# Refining a minibinder against a Streptomyces DsbA family protein

The target is a DsbA family protein from an unclassified Streptomyces, possibly a single domain of it.

Target sequence: MNDSSPASSPASAASSGSVPAPVLDVWCELQCTDCRTALTDLRILRERFGDRLELRLRHFPLEKHRHSFAAAQAAEEAAEQGKGWEYVEAVLGRAEELDRRGKALLVEVAAGLGLDAEEFDTALIDGRHILIVDADQAEGKAIGVTGTPTYVIDGERLDGGKSQEGLRARIEEIADRLLAGQS

Starting minibinder: MSRRRRRRLERLTERAISRAASSESEAEALREAAGSPYFQGFLELIADTDDDEEAEALIERYFERVLAWIRN

Structure prediction before any mutation:
Amino acid sequence: MNDSSPASSPASAASSGSVPAPVLDVWCELQCTDCRTALTDLRILRERFGDRLELRLRHFPLEKHRHSFAAAQAAEEAAEQGKGWEYVEAVLGRAEELDRRGKALLVEVAAGLGLDAEEFDTALIDGRHILIVDADQAEGKAIGVTGTPTYVIDGERLDGGKSQEGLRARIEEIADRLLAGQS
Amino acid sequence: MSRRRRRRLERLTERAISRAASSESEAEALREAAGSPYFQGFLELIADTDDDEEAEALIERYFERVLAWIRN
């Protein structure tokens, strides 16, 4: 880590001097094939920055995609069971299948990742993830998200829907700047 | 939440179930979901919504998410 973290001092009341990692929010929904393309960039960013950049999935289900809300809730349950990114990657990799198969695909992916199938189904029936998904969608709308994927880092919104050329480079530039400011 | 507000929200919940469910089987599934701590927490969040129509619509939206999974 590039760290200008202050050294801990025995005389200090606070033992930590670290700054929270910058956050890249990515507003996505799981029937969106552009979000599938975004996974390649996110994988590269994760490899380059590791824990120095926090990647955070924000749900933005689209009304025109009939399985979008269910898929978002399913991804939250997969995350609760420790397989959130694996689930998102697997479902996005099969986004065209999701359109045709709906719940059958969502359950199949969960089973393939070894998730607890009974708990998975219970979570979707009792609605435990509804509020989180709706809150993400509402926040996205409030900051001007109109499509997916949309990225936010350091307060800058970057629209990734139609053209993603140079988008990862811009994200890397902002992240490098933020991290260099810590040295 | 007050006892009065809880009784009101419970009445609105039954109305929302009746409007959302297309069968007795679905109505029973929604009543089961309504007994969960997650739905009870949701009712606490909307307890200050004074307009009955608005509160019922919020409850109905919650149930449509549940039904989407059941019906899928």
């Amino acid at each position: 880590m590039n760290d200008s973290s202050p050294a801990s001092s025995p005389a200090s009341a606070a033992s930590s001097g670290s700054v929270p990692a910058p956050v890249l929010d990515v507003w996505c929904e799981l029937q969106c094939t552009d979000c599938r393309t975004a996974l390649t960039d996110l994988r590269i960013l994760r490899e380059r920055f590791g824990d120095r950049l926090e990647l955070r999935l924000r749900h933005f289900p689209l009304e025109k995609h009939r399985h979008s809300f269910a898929a978002a809730q399913a991804a939250e349950e997969a995350a609760e069971q420790g397989k959130g990114w694996e689930y998102v990657e697997a479902v996005l990799g099969r986004a065209e299948e999701l359109d045709r198969r709906g719940k059958a695909l969502l359950v199949e992916v969960a089973a393939g990742l070894g998730l607890d199938a009974e708990e998975f189904d219970t979570a979707l029936i009792d609605g435990r993830h509804i509020l989180i998904v709706d809150a993400d969608q509402a926040e996205g709308k409030a900051i001007g998200v109109t499509g997916t994927p949309t990225y936010v880092i350091d307060g800058e919104r970057l629209d990734g829907g139609k053209s993603q050329e140079g988008l990862r480079a811009r994200i890397e530039e902002i992240a490098d700047r933020l991290l260099a400011g810590q040295s | 939440m007050s006892r009065r507000r809880r009784r009101r929200l419970e009445r609105l919940t039954e109305r929302a179930i009746s409007r959302a469910a297309s069968s007795e089987s679905e109505a029973e599934a929604l009543r089961e979901a309504a007994g969960s701590p997650y739905f009870q927490g949701f009712l606490e969040l909307i307890a200050d919504t004074d307009d009955d129509e608005e509160a019922e619509a919020l409850i109905e939206r919650y149930f449509e998410r549940v039904l989407a999974w059941i019906r899928n």

All structures here are computer models, and every effect on binding is predicted from them rather than measured.

## Candidate 1: G41A

Gly41, in the binder's third helix, makes no steady contact with the target. Grafting G41A onto the starting design greatly improves its predicted grip. The new methyl group only grazes target Leu131, which hardly explains so large a gain. Alanine favors a helix more than glycine does, so it may steady this part of the binding surface. G41A is carried forward.

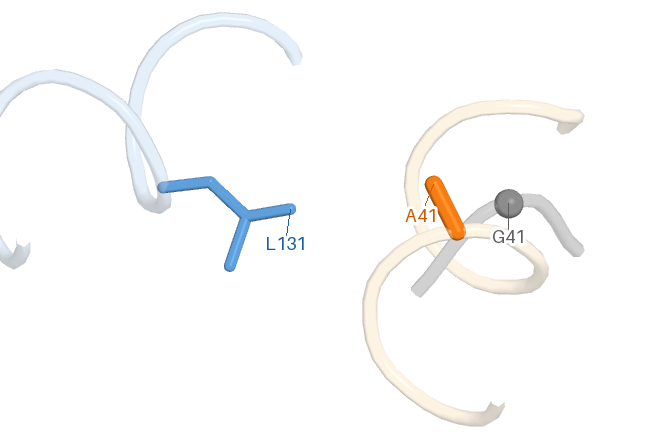
G41A near target Leu131, with the old side chain in gray, the new one in orange and target residues in blue. These views use one predicted model apiece and draw its polar contacts as dashes; the text counts only contacts that most of the models share.

## Candidate 2: V66I/N72Q

Binder Val66, in the fourth helix, rests against target Ile125, and the terminal Asn72 against target Lys103. With both replaced, binding rises, per the model.

Ile66 reaches target Gly127 as well as Ile125. Gln72 stays against Lys103 and hydrogen-bonds to its backbone and to target His67, while binder Tyr62 loses its hydrogen bond to the backbone of target Asp126. Slightly longer side chains may fit both sites better, though neither replacement is tested alone. Both join G41A in the best design so far.

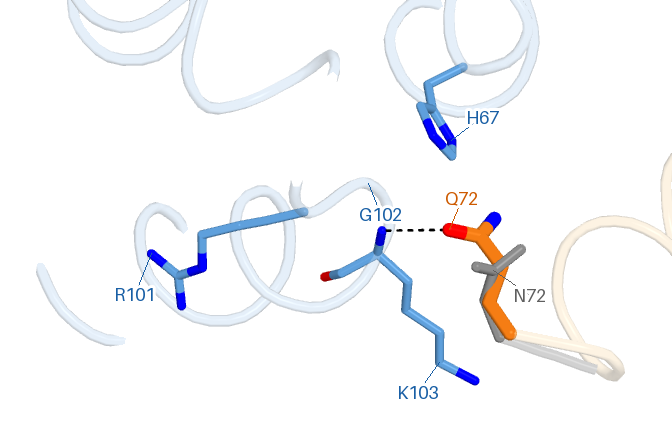
N72Q beside target His67, Arg101, Gly102 and Lys103.

## Candidate 3: Y38Q

Tyr38, in the binder's third helix, lies against target Asp126 and Arg128. The predicted consequence of Y38Q is much weaker binding. Glutamine keeps Arg128 but loses Asp126, and binder Tyr62 gives up the hydrogen bond it now makes to the backbone of target Gly127. A broad ring probably covers this patch better than a slim, flexible chain. Tyr38 stays.

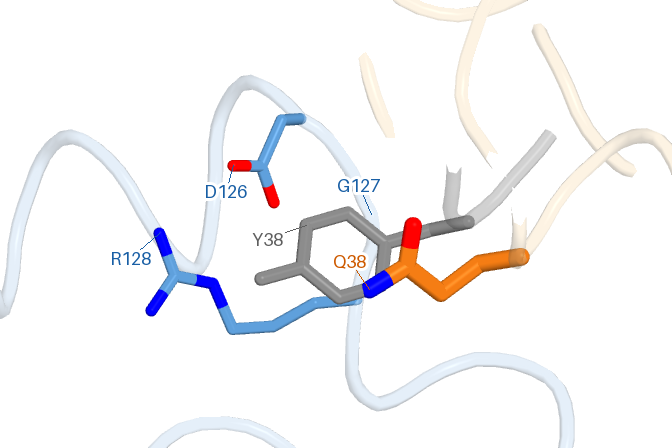
Y38Q with target Asp126, Gly127 and Arg128.

## Candidate 4: F42A/R65H

Binder Phe42, in the third helix, touches target Leu131. Arg65, in the fourth, lies on target Phe69 and Ile130 and forms a salt bridge with Asp134. Adding F42A/R65H to the best design so far leaves its modelled grip about the same.

Ala42 still meets Leu131, His65 keeps Phe69 and Ile130 without the salt bridge, and binder Tyr62 settles against target Gly127. The surviving nonpolar contacts may be enough. The pair is not adopted.

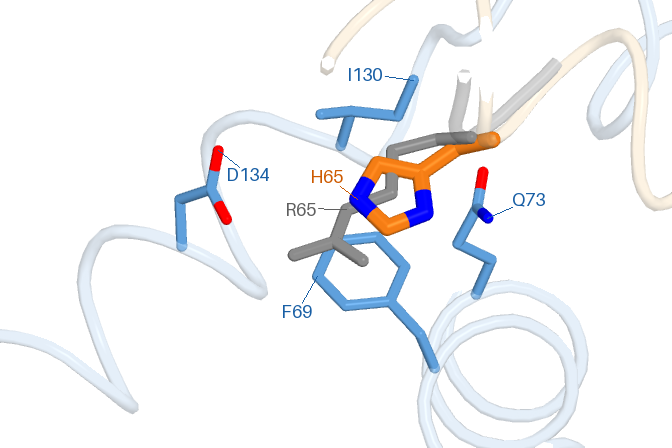
R65H among target Phe69, Gln73, Ile130 and Asp134.

## Candidate 5: R65H

Here only binder Arg65, the partner of target Phe69, Ile130 and Asp134, is replaced. Computed binding holds steady. Histidine retains the two hydrophobic neighbors, and binder Arg61, a helical turn away, takes over the salt bridge to Asp134. The charge at position 65 therefore seems dispensable, but without a gain the arginine remains.

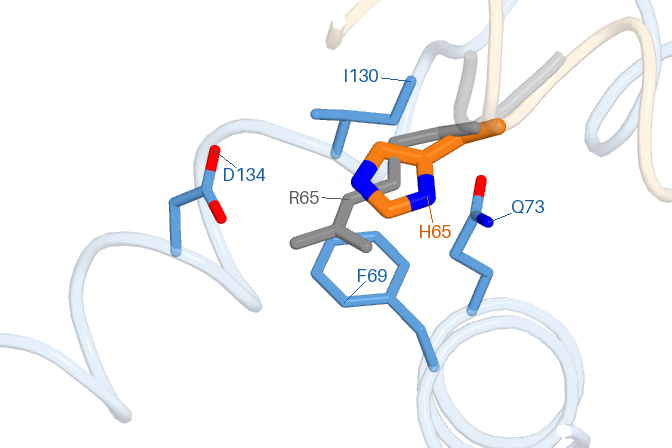
R65H and the nearby target residues Phe69, Gln73, Ile130 and Asp134.

## Candidate 6: E14R/S23T

Neither Glu14, in the binder's first helix, nor Ser23, in a loop, steadily touches the target. The result of E14R/S23T is essentially preserved binding in the model. The new residues also stay clear of the target, which is probably why even a charge reversal passes unnoticed. Neither is kept.

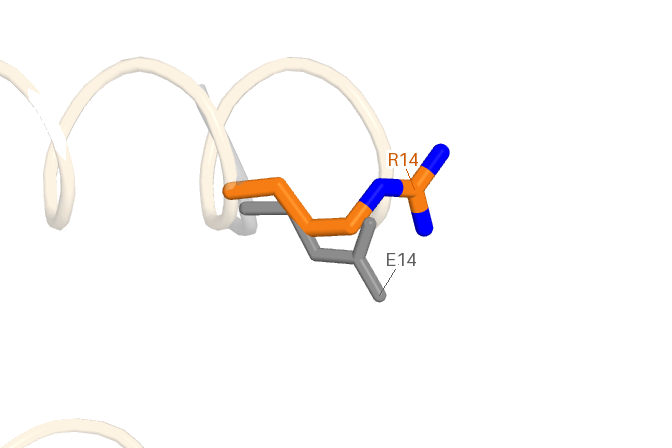
E14R, with no target residue close enough to draw.

## Candidate 7: S36H/R65M

Ser36, in a binder loop, brushes target Asp126, while Arg65 meets target Phe69, Ile130 and Asp134. Introducing S36H/R65M sharply loosens the predicted grip.

His36 presses more fully on Asp126. Met65 keeps Phe69 and Ile130, with binder Arg61 picking up Asp134, and binder Tyr62 loses its bond to the target's Gly127 backbone. Since R65H tolerates the same handover of the salt bridge, that is an unlikely cause. His36 may crowd the area, or methionine may suit position 65 poorly; the pair cannot tell us which, and is discarded.

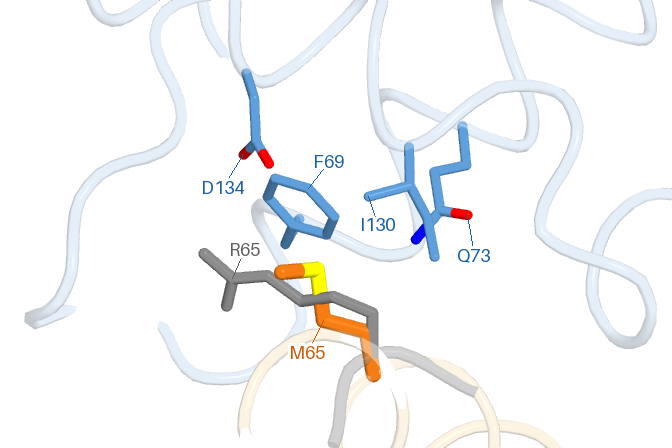
R65M with target Phe69, Gln73, Ile130 and Asp134.

## Candidate 8: F42A

Binder Phe42, which leans on target Leu131, is now replaced alone. Binding stays level, according to the model. Alanine still reaches Leu131, suggesting that most of the ring is unnecessary for this contact. With nothing gained, Phe42 remains.

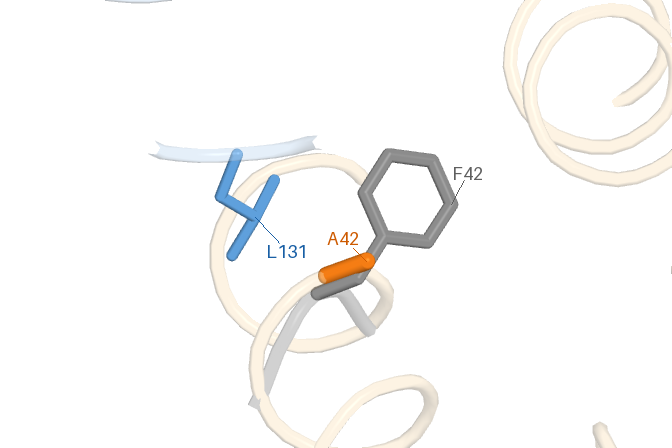
F42A next to target Leu131.

## Candidate 9: S22E

Binder Ser22 sits in a loop and has no lasting target contact. The expected effect of S22E is little change in binding. Glutamate finds no partner either, so its charge presumably faces solvent. It is not carried forward.

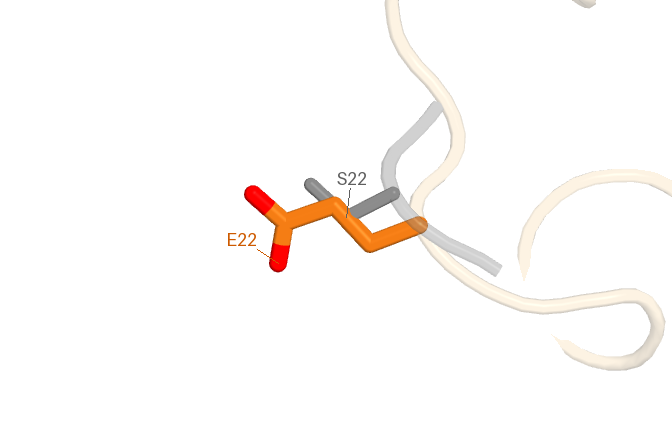
S22E, with no target residue near enough to show.

## Candidate 10: I70M

Ile70, in the binder's fourth helix, just skims target Ile125. Placing I70M on the best design so far leaves its computed grip roughly unchanged. Methionine lightly touches target Lys103 as well as Ile125, but such glancing contacts probably bury too little surface to matter. Ile70 stays.

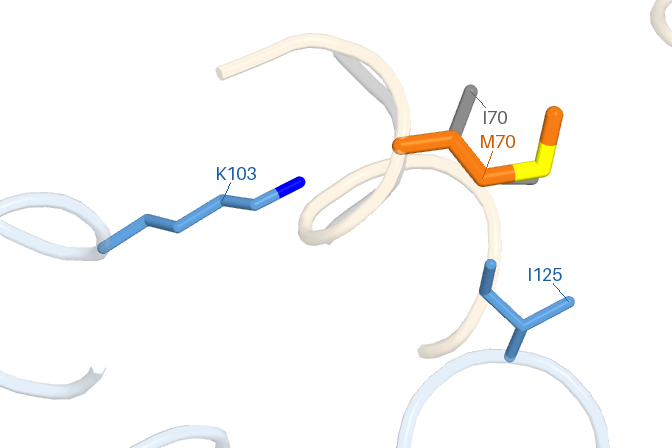
I70M near target Lys103 and Ile125.

## Candidate 11: Y38W

Binder Tyr38, which covers target Asp126 and Arg128, becomes tryptophan. Predicted binding holds about even. Trp38 keeps both contacts, consistent with a site that wants a flat aromatic face and does not need the tyrosine hydroxyl. The larger ring offers no clear advantage and is not adopted.

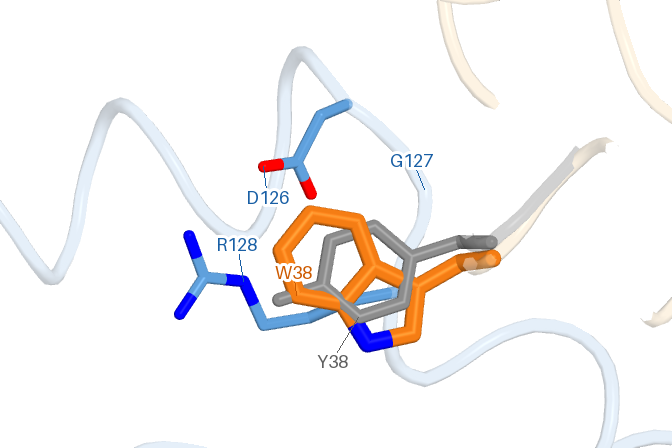
Y38W beside target Asp126, Gly127 and Arg128.

## Candidate 12: Y38K

The same Tyr38, against target Asp126 and Arg128, becomes lysine. The modelled consequence is greatly weakened binding. Lysine might seem a natural partner for Asp126, yet it touches only Arg128, which carries a like charge. As neutral glutamine also loses Asp126, the missing ring is the likelier common cause. Tyr38 is retained.

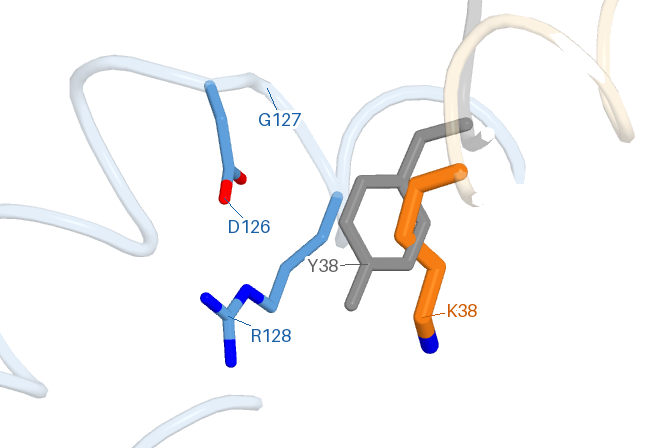
Y38K with target Asp126, Gly127 and Arg128.

## Candidate 13: A29S/R65H

Ala29, in the binder's second helix, has no steady target contact, whereas Arg65 meets target Phe69, Ile130 and Asp134. Grafting on A29S/R65H makes little difference to the predicted grip.

Ser29 remains off the interface, His65 keeps Phe69 and Ile130, and binder Tyr62 gains contact with target Gly127. No substitute salt bridge appears, again suggesting that pairing with Asp134 is optional. The best design so far stands.

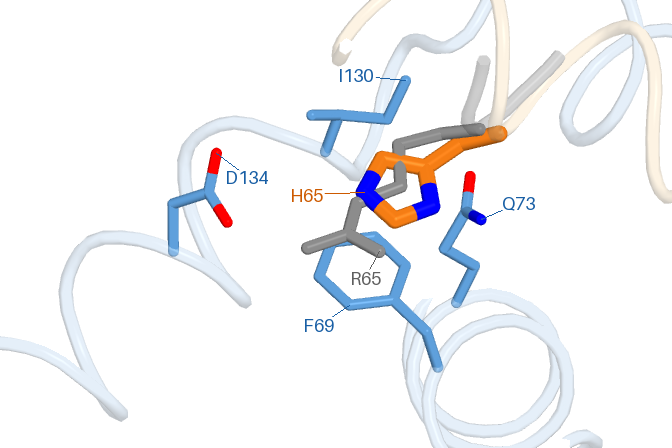
R65H alongside target Phe69, Gln73, Ile130 and Asp134.

## Candidate 14: R65K/W69R

Binder Trp69, in the fourth helix, nestles among target Ala70, Lys103, Leu106, Val107, Phe120 and Leu124. It hydrogen-bonds to Asp121 and, through its backbone, to Lys103. It is replaced together with Arg65, the neighbor of target Phe69, Ile130 and Asp134. Binding drops steeply, per the model.

No reliable binding position emerges, so new contacts cannot be described. Exchanging a large ring for a charged chain in a mostly hydrophobic pocket is the likely problem, although R65K may contribute. Both replacements are dropped.

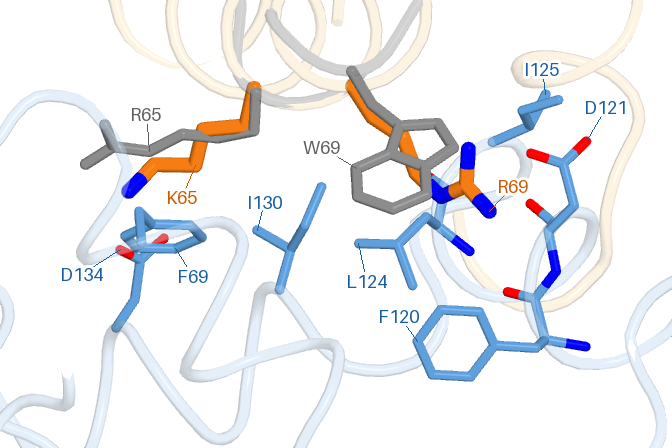
R65K/W69R laid onto the earlier design's pose, with target Phe69, Phe120, Asp121, Leu124, Ile125, Ile130 and Asp134.

## Candidate 15: S18A/F42A

Ser18, in the binder's first helix, makes no steady target contact, and Phe42 adjoins target Leu131. The computed outcome of S18A/F42A is largely preserved binding. Ala18 stays off the interface and Ala42 still touches Leu131, in keeping with a modest need for nonpolar surface there. Neither is carried forward.

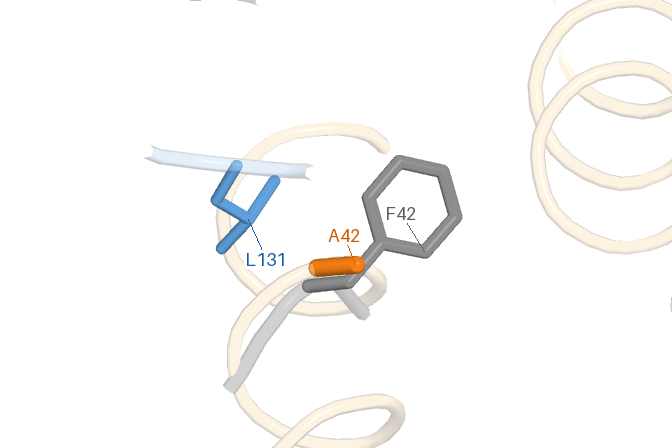
F42A beside target Leu131.

## Candidate 16: Y38L/Y62E

Binder Tyr38 lies on target Asp126 and Arg128. Tyr62, in the fourth helix, rests on target Ile130 and hydrogen-bonds to the Gly127 backbone. Bringing in Y38L/Y62E severely loosens the expected grip.

The model cannot place this binder with confidence. Both rings facing this stretch of the target are gone, and glutamate would bring negative charge near hydrophobic Ile130. Either replacement could be responsible, and both tyrosines stay.

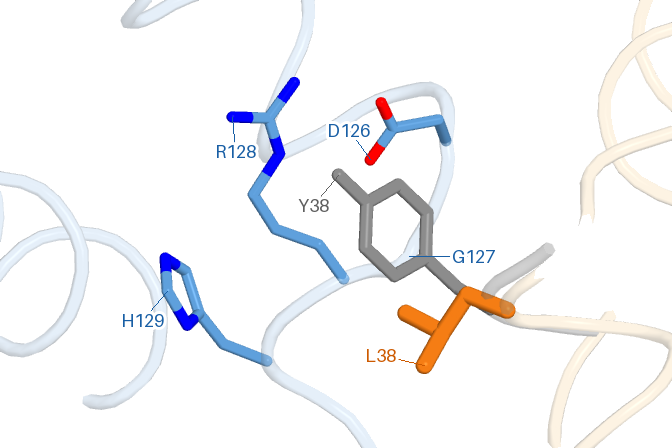
Y38L, with the variant laid onto the earlier design's pose, near target Asp126, Gly127, Arg128 and His129.

## Candidate 17: R5E/R65H

Arg5, in the binder's first helix, lacks a steady target partner, while Arg65 engages target Phe69, Ile130 and Asp134. With R5E/R65H, modelled binding barely moves.

Glu5 makes no lasting contact and His65 holds Phe69 and Ile130. Binder Arg61 bridges to Asp134, and binder Tyr62 comes against target Gly127. The rearrangement appears to be an even trade, and the pair is not kept.

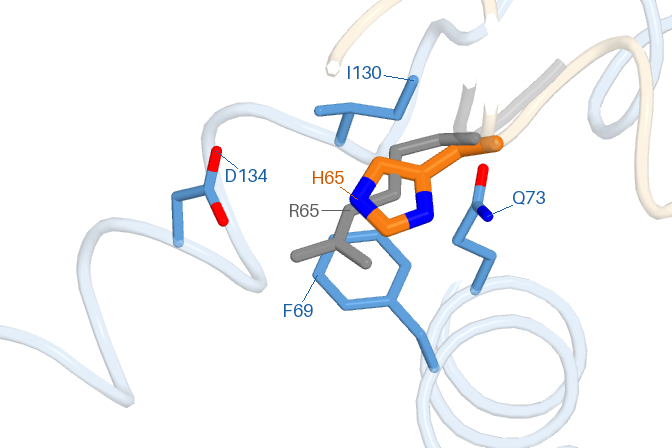
R65H close to target Phe69, Gln73, Ile130 and Asp134.

## Candidate 18: I66R

Binder Ile66 fits against target Ile125 and Gly127. The predicted consequence of I66R is far weaker binding.

Arginine hydrogen-bonds to the Ile125 backbone and touches Ile125, Asp126 and Ile130, but it leaves Gly127, and binder Tyr62 loses its bond to that residue's backbone. Despite the wider reach, a long charged chain probably disrupts a site suited to a compact hydrophobic one. Ile66 stays.

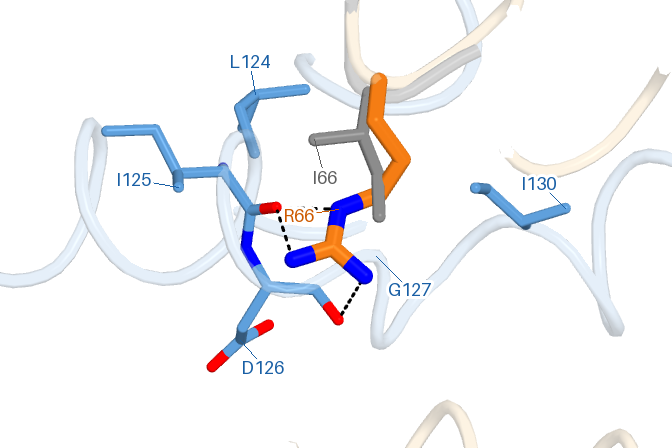
I66R among target Leu124, Ile125, Asp126, Gly127 and Ile130.

## The resulting design

The best design overall is candidate 2, carrying G41A/V66I/N72Q. It is predicted to bind far better than the start, with a confidently modelled interface.

Final sequence: MSRRRRRRLERLTERAISRAASSESEAEALREAAGSPYFQAFLELIADTDDDEEAEALIERYFERILAWIRQ

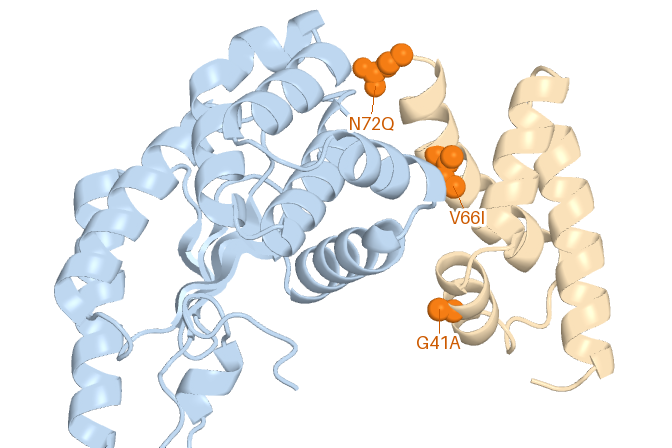
The whole final complex, with the target in pale blue, the binder in pale orange and the side chains that differ from the start as orange spheres.

## What this target wants from a binder

The predictions favor an interface carried by the binder's third and fourth helices. Trp69 fills the target's hydrophobic pocket around Leu106, Val107, Phe120 and Leu124, and Tyr62 links Ile130 with the Gly127 backbone, though each is replaced only as part of a pair. Position 38 does best with an aromatic ring, tyrosine or tryptophan, across target Asp126 and Arg128.

Alanine is strongly favored over glycine at binder position 41. Compact, hydrophobic Ile66 against target Ile125 and polar Gln72 beside target His67 and Lys103 are favored together. Binder Phe42 and Leu45 meet target Leu131, with alanine sufficient at 42. Position 65 accepts arginine or histidine over target Phe69 and Ile130, with or without a salt bridge.

The predictions argue against flexible polar chains at 38 and arginine at 66 and, less directly, against charges at 62 or 69 and the S36H/R65M combination. They also favor preserving Tyr62's hydrogen bond to the Gly127 backbone, which disappears in several much weaker candidates. The replacements tried away from the interface bring no predicted gain.